Mutating a nanobody against a flavodoxin domain-containing protein

Target, a flavodoxin domain-containing protein from Eubacteriales: MNKIVVIYRSVYGYTKTYAEMIAEELSCDLREYSEISPDDLLLYDTIIYGGGLYAIGINGINLIKKNYDKLKDKHLFVWATGSNPGDPEDLEAVWSHNFTDEMRKNIPMFYLRGGFDYNKLNGKHKIMMSLLKMKLKSMKNRTKNEDDLLKAYDAAEYHCNKDNIRQLTDAVMGL

Starting nanobody: QVQLVESGGGLVQPGRSLRLSCAASGYDISLDYMAWYRQAPGKQRELVASIIGGGRAFYADSVKGRFTISRDNGKNTVYLQMNSLKPEDTAVYYCNVLSLGYWGQGTQVTVSS

The two are predicted to dock like this:
Amino acid sequence: MNKIVVIYRSVYGYTKTYAEMIAEELSCDLREYSEISPDDLLLYDTIIYGGGLYAIGINGINLIKKNYDKLKDKHLFVWATGSNPGDPEDLEAVWSHNFTDEMRKNIPMFYLRGGFDYNKLNGKHKIMMSLLKMKLKSMKNRTKNEDDLLKAYDAAEYHCNKDNIRQLTDAVMGL
Amino acid sequence: QVQLVESGGGLVQPGRSLRLSCAASGYDISLDYMAWYRQAPGKQRELVASIIGGGRAFYADSVKGRFTISRDNGKNTVYLQMNSLKPEDTAVYYCNVLSLGYWGQGTQVTVSS
């Protein structure tokens, strides 16, 4: 019997959306980060953790990192939810930043593209993106990508899609 | 510039064996979660086998007991040993670095009498 839990930490809802999709597909327990203690993790055979990606840091990953010695013989899976397309070089930097080599050897890692909604950004993120918006608007000539980013300020981008979880759920099911 | 090159495919009779290789260049795969996928005509690509950096392997039910995935980090290569091949194993086989989304071009395996 493989007891599975999906744990997530979500600020803007995208990570939660993916956590719900994954838990539904696997028919397993679903817990928000604050609802589960490190000792609760020991009850599960498979632990799937997802956090929002801020700069190159995975939100809440210390739940796994600080407890790794107790968890390393379990089946661990991690995903990061971010807004960008997830180019391989960017993902390499994320994985190297968040995990030791030992953890990286043991934990399959997945990038799931979430979304961008300017009007829902908090504090620091909203200030930074507001400055970028002003810069983009002042440009006489913009690339297609820059024009698309400007449109995203007025029309939220949403990339959450059940197809995106397939590699992760396949990996878990192949246990 | 990362490249994954699959080789070892071919036409074989049922019951025979093939060994696929996936050689990586431009990137050291020794830490990464590696997989073999396959795609038969008209079907979705499906996971066949996977292996973490530490060597623990996982298999689809349809190939358990017949296929073995392995890695040789010194050669920066992942292998798929396919024994007791069946016509149902006919597909293009792809190597993948799951965490990074790199895919090979694929190698054809055809099992037919």
């Amino acid at each position: 019997m493989n007891k599975i839990v999906v744990i997530y930490r979500s600020v803007y809802g995208y990570t939660k959306t993916y956590a719900e999709m994954i838990a539904e597909e696997l028919s397993c327990d679903l817990r928000e980060y604050s609802e589960i203690s490190p000792d609760d993790l020991l009850l599960y055979d498979t632990i799937i953790y997802g956090g929002g990606l801020y700069a190159i840091g995975i939100n809440g990953i210390n739940l796994i990192k600080k407890n790794y010695d107790k968890l390393k013989d379990k089946h661990l899976f991690v995903w990061a939810t971010g807004s960008n397309p997830g180019d391989p070089e960017d993902l390499e930097a994320v994985w190297s930043h968040n995990f030791t080599d030992e953890m990286r050897k043991n934990i399959p890692m997945f990038y799931l593209r979430g979304g961008f909604d300017y009007n829902k950004l908090n504090g620091k993120h909203k200030i930074m993106m507001s400055l970028l918006k002003m810069k983009l608007k002042s440009m006489k000539n913009r690339t297609k990508n820059e024009d698309d980013l400007l449109k995203a300020y007025d029309a939220a981008e949403y990339h959450c899609n059940k197809d995106n979880i397939r590699q992760l759920t396949d990996a878990v099911m192949g246990l | 510039q990362v490249q994954l090159v699959e080789s070892g495919g071919g036409l074989v009779q049922p019951g025979r064996s093939l060994r696929l290789s996936c050689a990586a260049s431009g990137y050291d795969i020794s830490l990464d979660y590696m997989a073999w996928y396959r795609q038969a005509p008209g079907k979705q690509r499906e996971l066949v086998a996977s292996i973490i950096g530490g060597g623990r392997a996982f298999y689809a039910d349809s190939v358990k007991g017949r296929f073995t995935i392995s890695r040789d980090n010194g050669k920066n290569t992942v292998y798929l040993q396919m024994n007791s091949l069946k016509p149902e194993d006919t597909a293009v086989y792809y190597c993948n670095v799951l965490s990074l989304g790199y895919w090979g071009q694929g190698t054809q395996v055809t099992v037919s009498s």

The site includes the target's helical residues from Pro88 to Asn106, a strand carrying Pro108 to Phe110, and the stretch from Gln167 to Leu175. Numbering is sequential along each chain and follows no antibody scheme, and all mutations are in the binder. Every structure and outcome here is computed rather than measured.

Does combining leucine 31 to isoleucine, isoleucine 52 to threonine, glycine 53 to alanine and leucine 100 to glycine gain or lose affinity against the starting design? Predicted affinity falls sharply. The original residues touch the target from Leu91 to Pro108, with binder Gly53 hydrogen-bonded to the backbone of target Lys105. The variant cannot be placed reliably, so the cause is unclear.

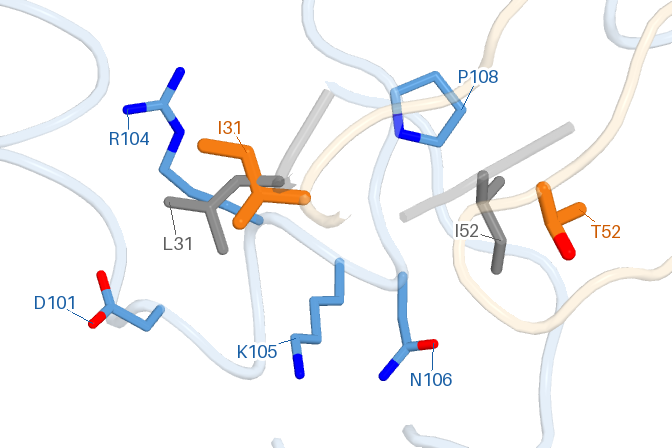
Leucine 31 to isoleucine and isoleucine 52 to threonine, old side chains gray and new orange, with target Asp101, Arg104, Lys105, Asn106 and Pro108 in blue. Throughout, dashed lines are the polar contacts of just the one model drawn; a bond that most other predictions lack is treated as absent in the text.

Is phenylalanine 58 to asparagine likely to make the binder stickier? Yes, it is predicted to be stickier, and this becomes the best design so far. The CDR2 ring rests on target Leu175, whereas asparagine only grazes Gly174 and Leu175. The contacts do not explain the gain.

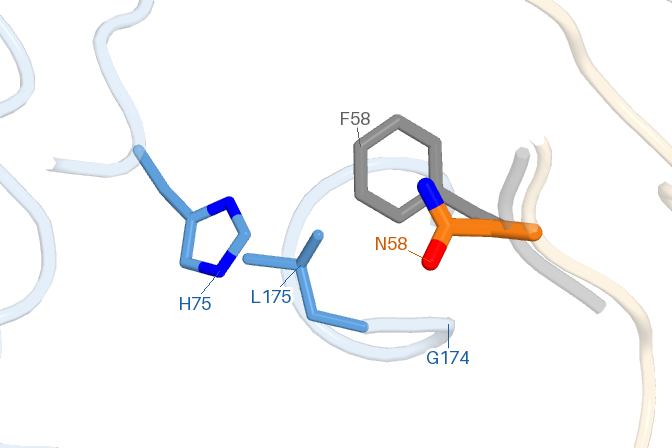
Phenylalanine 58 to asparagine, with target His75, Gly174 and Leu175.

What do leucine 31 to tyrosine, tyrosine 33 to leucine, isoleucine 52 to tryptophan and glycine 54 to histidine do to affinity? They lower predicted affinity relative to the best design so far. Binder Tyr31 and His54 add hydrogen bonds to target Asp101 and Asn106, and Trp52 reaches target Phe77 and Leu175. However, position 33 loses target Phe110 and Ala171, and binder Tyr27 loses its hydrogen bonds, which may outweigh the additions.

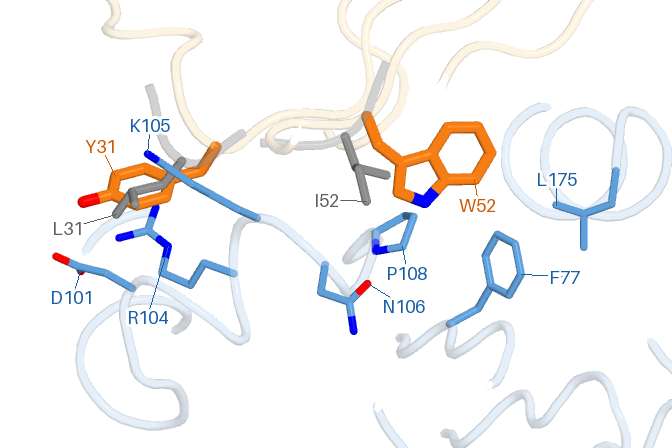
Leucine 31 to tyrosine and isoleucine 52 to tryptophan, with target Phe77, Asp101, Asn106 and Leu175.

Is pairing glycine 54 to tryptophan with asparagine 96 to serine beneficial, detrimental or neutral? It is predicted to be beneficial, and both mutations are kept. In CDR2, Trp54 retains the backbone bond to target Lys105, lies against Glu102, Lys105 and Asn106, and bonds to the Glu102 backbone. In CDR3, Ser96 gives up a hydrogen bond to target Gln167. Either mutation could account for the gain.

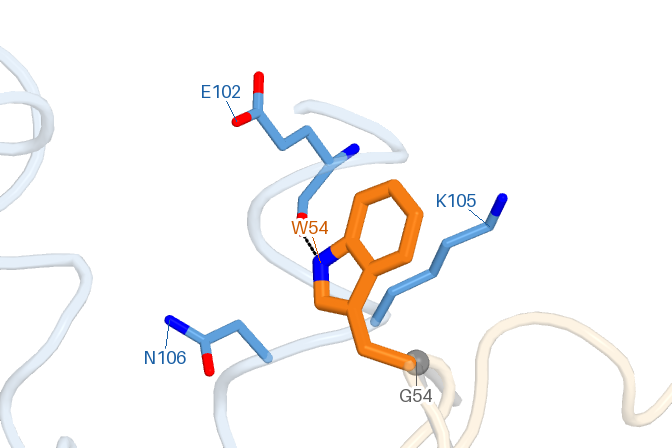
Glycine 54 to tryptophan, with target Glu102, Lys105 and Asn106.

What does tyrosine 102 to phenylalanine do to the strength of the complex? Nothing notable is predicted, so tyrosine stays. This CDR3 ring sits against target Pro88 and only brushes it without the hydroxyl, suggesting that neither the hydroxyl nor the closer fit contributes much.

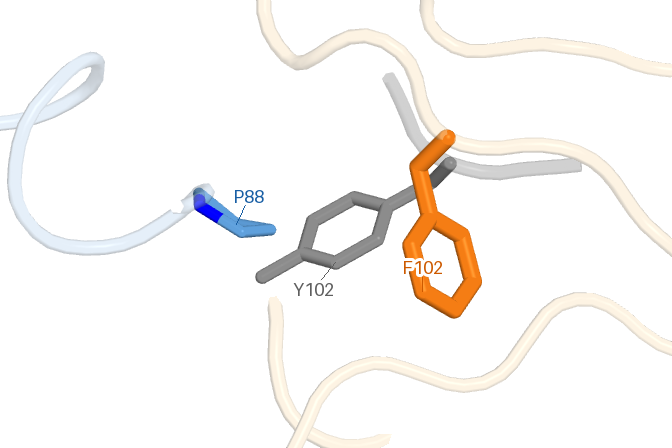
Tyrosine 102 to phenylalanine, with target Pro88.

Does the variant with leucine 31 to aspartate and arginine 56 to histidine gain or lose affinity? It loses a great deal of predicted affinity, and no dependable binding position emerges. Binder Leu31 lies against target Asp101, Arg104 and Lys105, while binder Arg56 hydrogen-bonds to target His75. Aspartate may be repelled by Asp101, though the shorter histidine could also contribute.

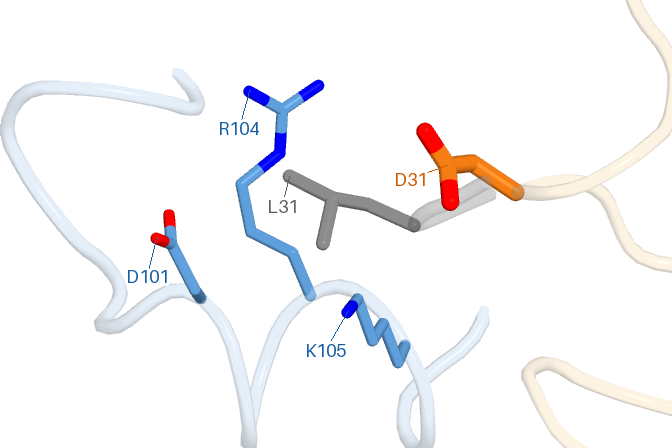
Leucine 31 to aspartate, with target Asp101, Arg104 and Lys105.

Are tyrosine 27 to phenylalanine, isoleucine 52 to leucine, tryptophan 54 to alanine and leucine 98 to proline likely to make the binder stickier? Yes, tighter binding is predicted, and all four are carried forward. Binder Leu52 keeps contact with target Asn106 and Pro108, as Pro98 does with target Phe110 and Gln167. Binder Phe27 loses the hydrogen bonds to target Glu92 and Arg104, and Ala54 holds only target Lys105, while framework Tyr37 gains a bond to target Asp170. Proline may steady CDR3, but its effect is not isolated.

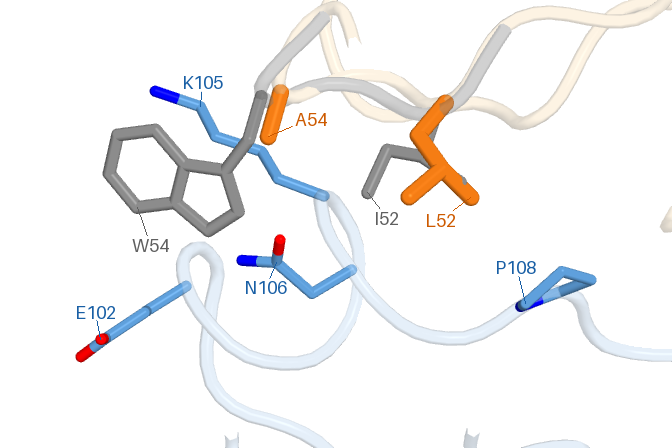
Tryptophan 54 to alanine and isoleucine 52 to leucine, with target Glu102, Lys105, Asn106 and Pro108.

What happens to affinity with serine 30 to phenylalanine, tyrosine 33 to tryptophan, serine 96 to arginine and tyrosine 102 to asparagine? Predicted affinity drops steeply, and the binder's placement becomes uncertain. In the best design so far, Tyr33 fits against target Pro108 and Ala171, and Ser96 now bonds to target Gln167. Larger side chains may crowd these spots.

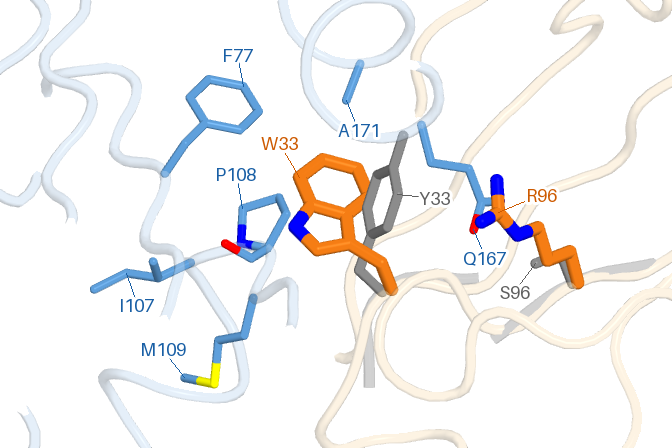
Tyrosine 33 to tryptophan and serine 96 to arginine, overlaid on the earlier pose, with target Pro108, Gln167 and Ala171.

Is asparagine 58 to valine beneficial, detrimental or neutral? It is predicted to be neutral, so asparagine stays. Valine keeps contact with target Leu175 and adds Gly174. Given the earlier result with phenylalanine, modest size may matter more here than polarity.

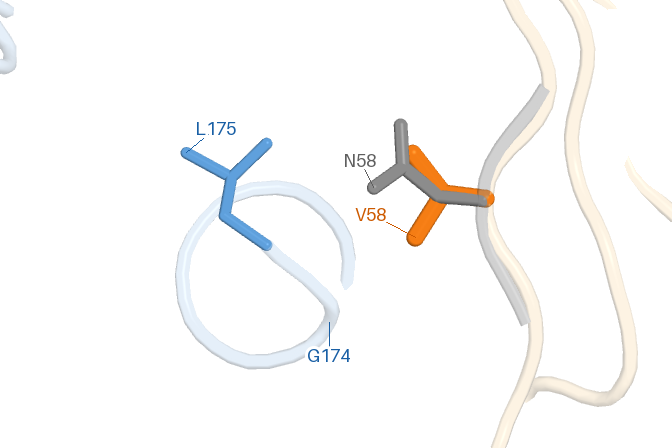
Asparagine 58 to valine, with target Gly174 and Leu175.

What do glycine 53 to leucine and serine 96 to glutamate do to the strength of the complex? They are predicted to weaken it greatly, leaving no trustworthy arrangement. Leucine may obstruct the close backbone approach to target Lys105, while glutamate replaces the small partner of target Gln167 with a longer, charged one.

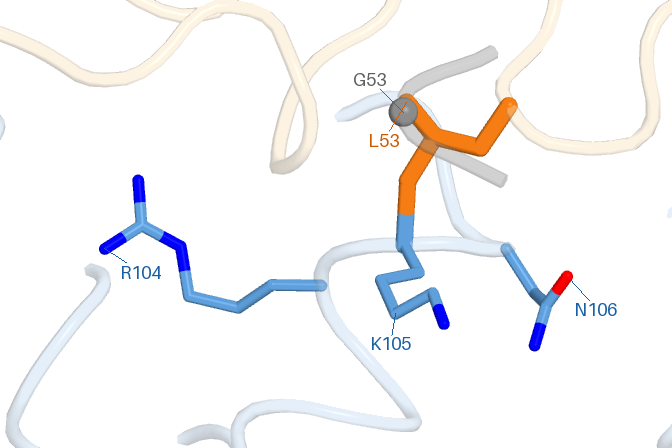
Glycine 53 to leucine, with target Arg104, Lys105 and Asn106.

Is affinity gained or lost with serine 30 to glutamine, leucine 31 to isoleucine, glycine 53 to glutamate and serine 99 to methionine? A large loss is predicted, with no reliable fit to inspect. Binder Gly53 and Ser99 make backbone bonds to target Lys105 and Met109, respectively, and Ser99 also nestles against target Trp95. Long side chains could disrupt both pairings.

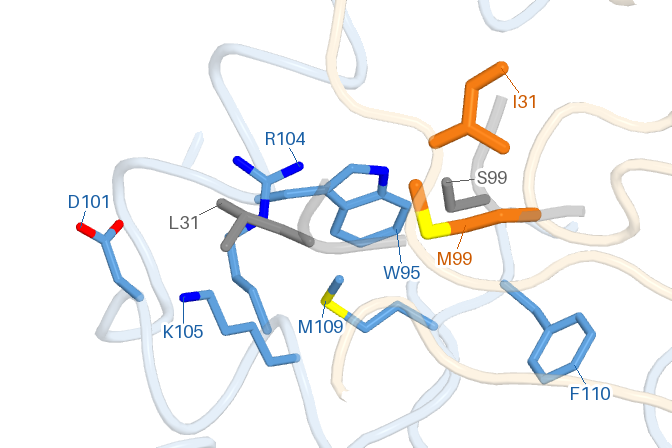
Serine 99 to methionine and leucine 31 to isoleucine, with target Trp95, Asp101, Lys105 and Met109.

Is leucine 100 to tyrosine likely to make the binder stickier? No, predicted binding is about the same, and leucine stays. This CDR3 leucine touches target Pro88, while tyrosine also reaches Leu91, Glu92 and Trp95 and hydrogen-bonds to Glu92 and Arg104. Binder Asp32 meanwhile loses its salt bridge to Arg104, perhaps offsetting the gains.

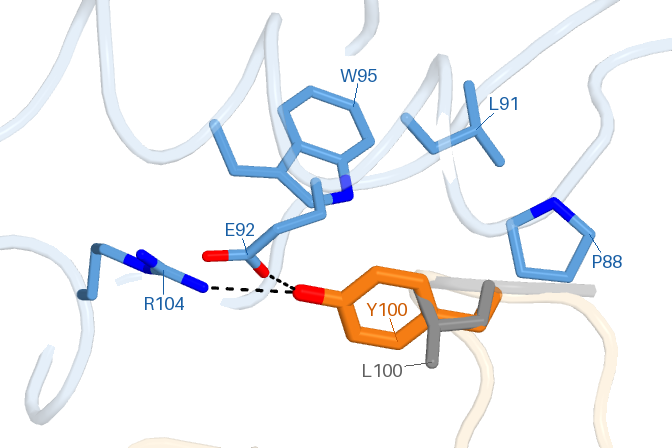
Leucine 100 to tyrosine, with target Pro88, Leu91, Glu92, Trp95 and Arg104.

What does leucine 31 to asparagine do to affinity? It leaves predicted affinity essentially unchanged and is not kept. Asparagine preserves the CDR1 contacts with target Asp101, Arg104 and Lys105 and adds a hydrogen bond to Asp101, which may merely replace bonds to water.

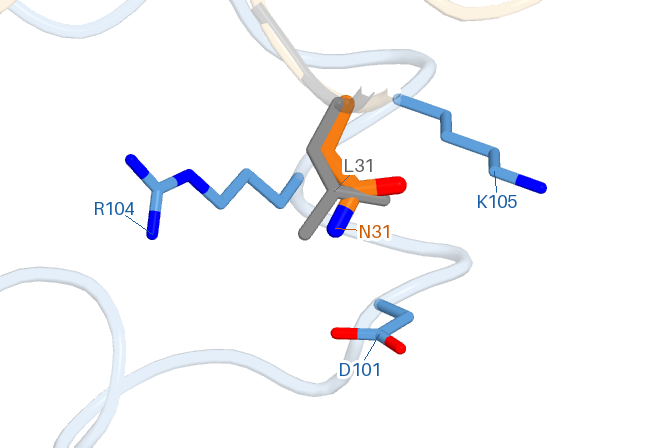
Leucine 31 to asparagine, with target Asp101, Arg104 and Lys105.

Are serine 30 to alanine, aspartate 32 to threonine, glycine 53 to tyrosine and leucine 100 to proline together beneficial, detrimental or neutral? They are predicted to be strongly detrimental. The binder shifts, losing the salt bridge from position 32 to target Arg104 and the backbone bond from position 53 to target Lys105. Binder Tyr53 leans on those residues instead, and Pro100 only skims the target. This again suggests, without isolating it, a need for glycine at 53.

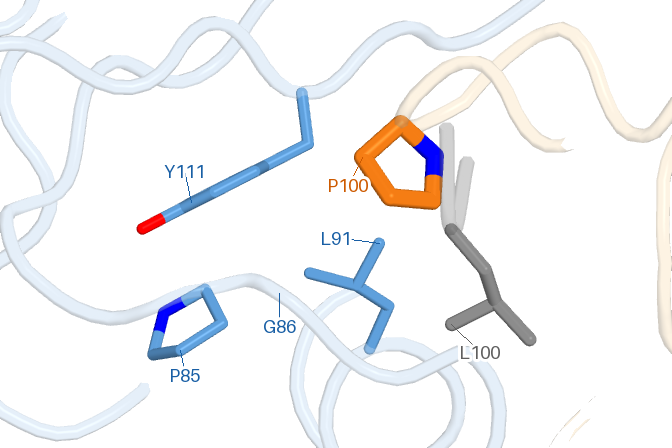
Leucine 100 to proline, the old binder overlaid on the new pose, with target Pro85, Gly86, Leu91 and Tyr111.

What do serine 30 to tyrosine and aspartate 32 to valine do to the strength of the complex? Little change is predicted, and neither is kept. In CDR1, Tyr30 makes fuller contact with target Lys105, while Val32 gives up the salt bridge to target Arg104. The bridge may be dispensable, or the new packing may compensate.

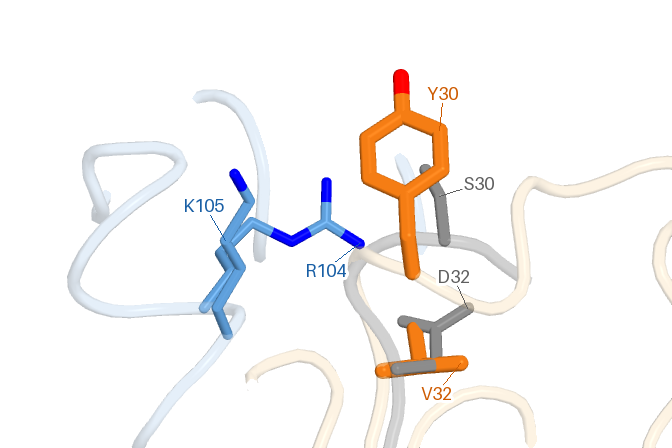
Aspartate 32 to valine and serine 30 to tyrosine, with target Arg104 and Lys105.

Does proline 98 to tyrosine gain or lose affinity against the best design so far? It loses predicted affinity. Tyrosine keeps target Phe110 and Gln167 and adds Ala171, but neighboring binder Ser99 stops resting on target Met109. Extra bulk or lost rigidity may unsettle CDR3.

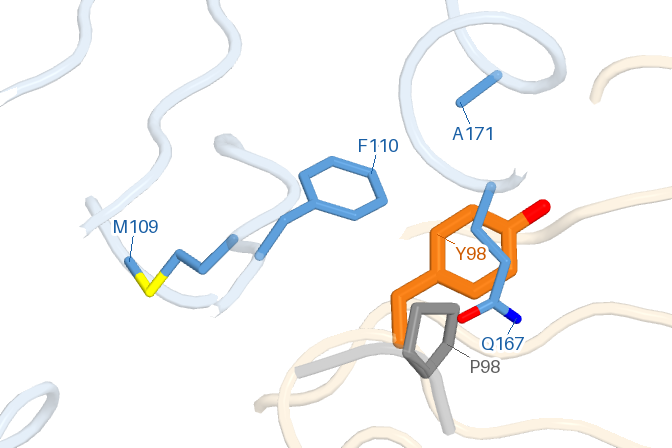
Proline 98 to tyrosine, with target Met109, Phe110, Gln167 and Ala171.

The best design overall carries Phe27, Leu52, Ala54, Asn58, Ser96 and Pro98. It has a confidently modelled interface and is predicted to bind far better than the start.

Its sequence: QVQLVESGGGLVQPGRSLRLSCAASGFDISLDYMAWYRQAPGKQRELVASILGAGRANYADSVKGRFTISRDNGKNTVYLQMNSLKPEDTAVYYCSVPSLGYWGQGTQVTVSS

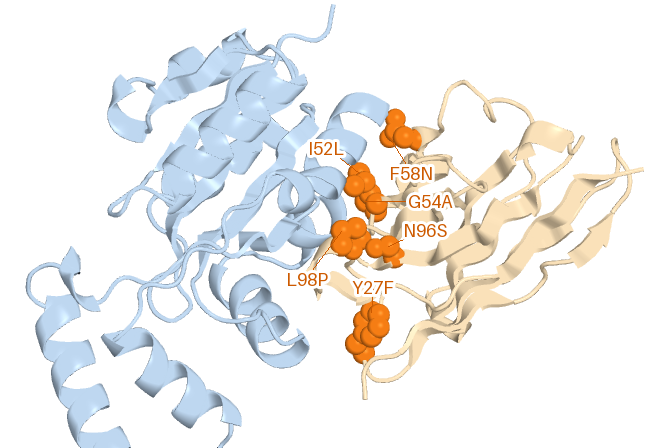
The final complex, target pale blue and binder pale orange, with side chains that differ from the start as orange spheres.

The predictions favor a binder whose backbone comes close to this target, with Gly53 and Ala54 bonding to target Lys105, and Ser99 to target Trp95 and Met109. Around these, they favor hydrophobic packing by binder Tyr33 and Leu52 on target Pro108, and by binder Pro98 on target Phe110, with framework Tyr37 bonding to target Asp170. Compact side chains appear to suit the other binder positions: serine at 96, asparagine or valine at 58, and uncharged leucine or asparagine at 31.

The predictions disfavor phenylalanine at binder position 58 and tyrosine at 98. They also argue against replacing Gly53, putting charge at 31 or 96, changing Tyr33 or enlarging Ser99, although that evidence comes only from combined mutations. Extra contacts alone, as at positions 31 and 100, do not ensure better predicted binding.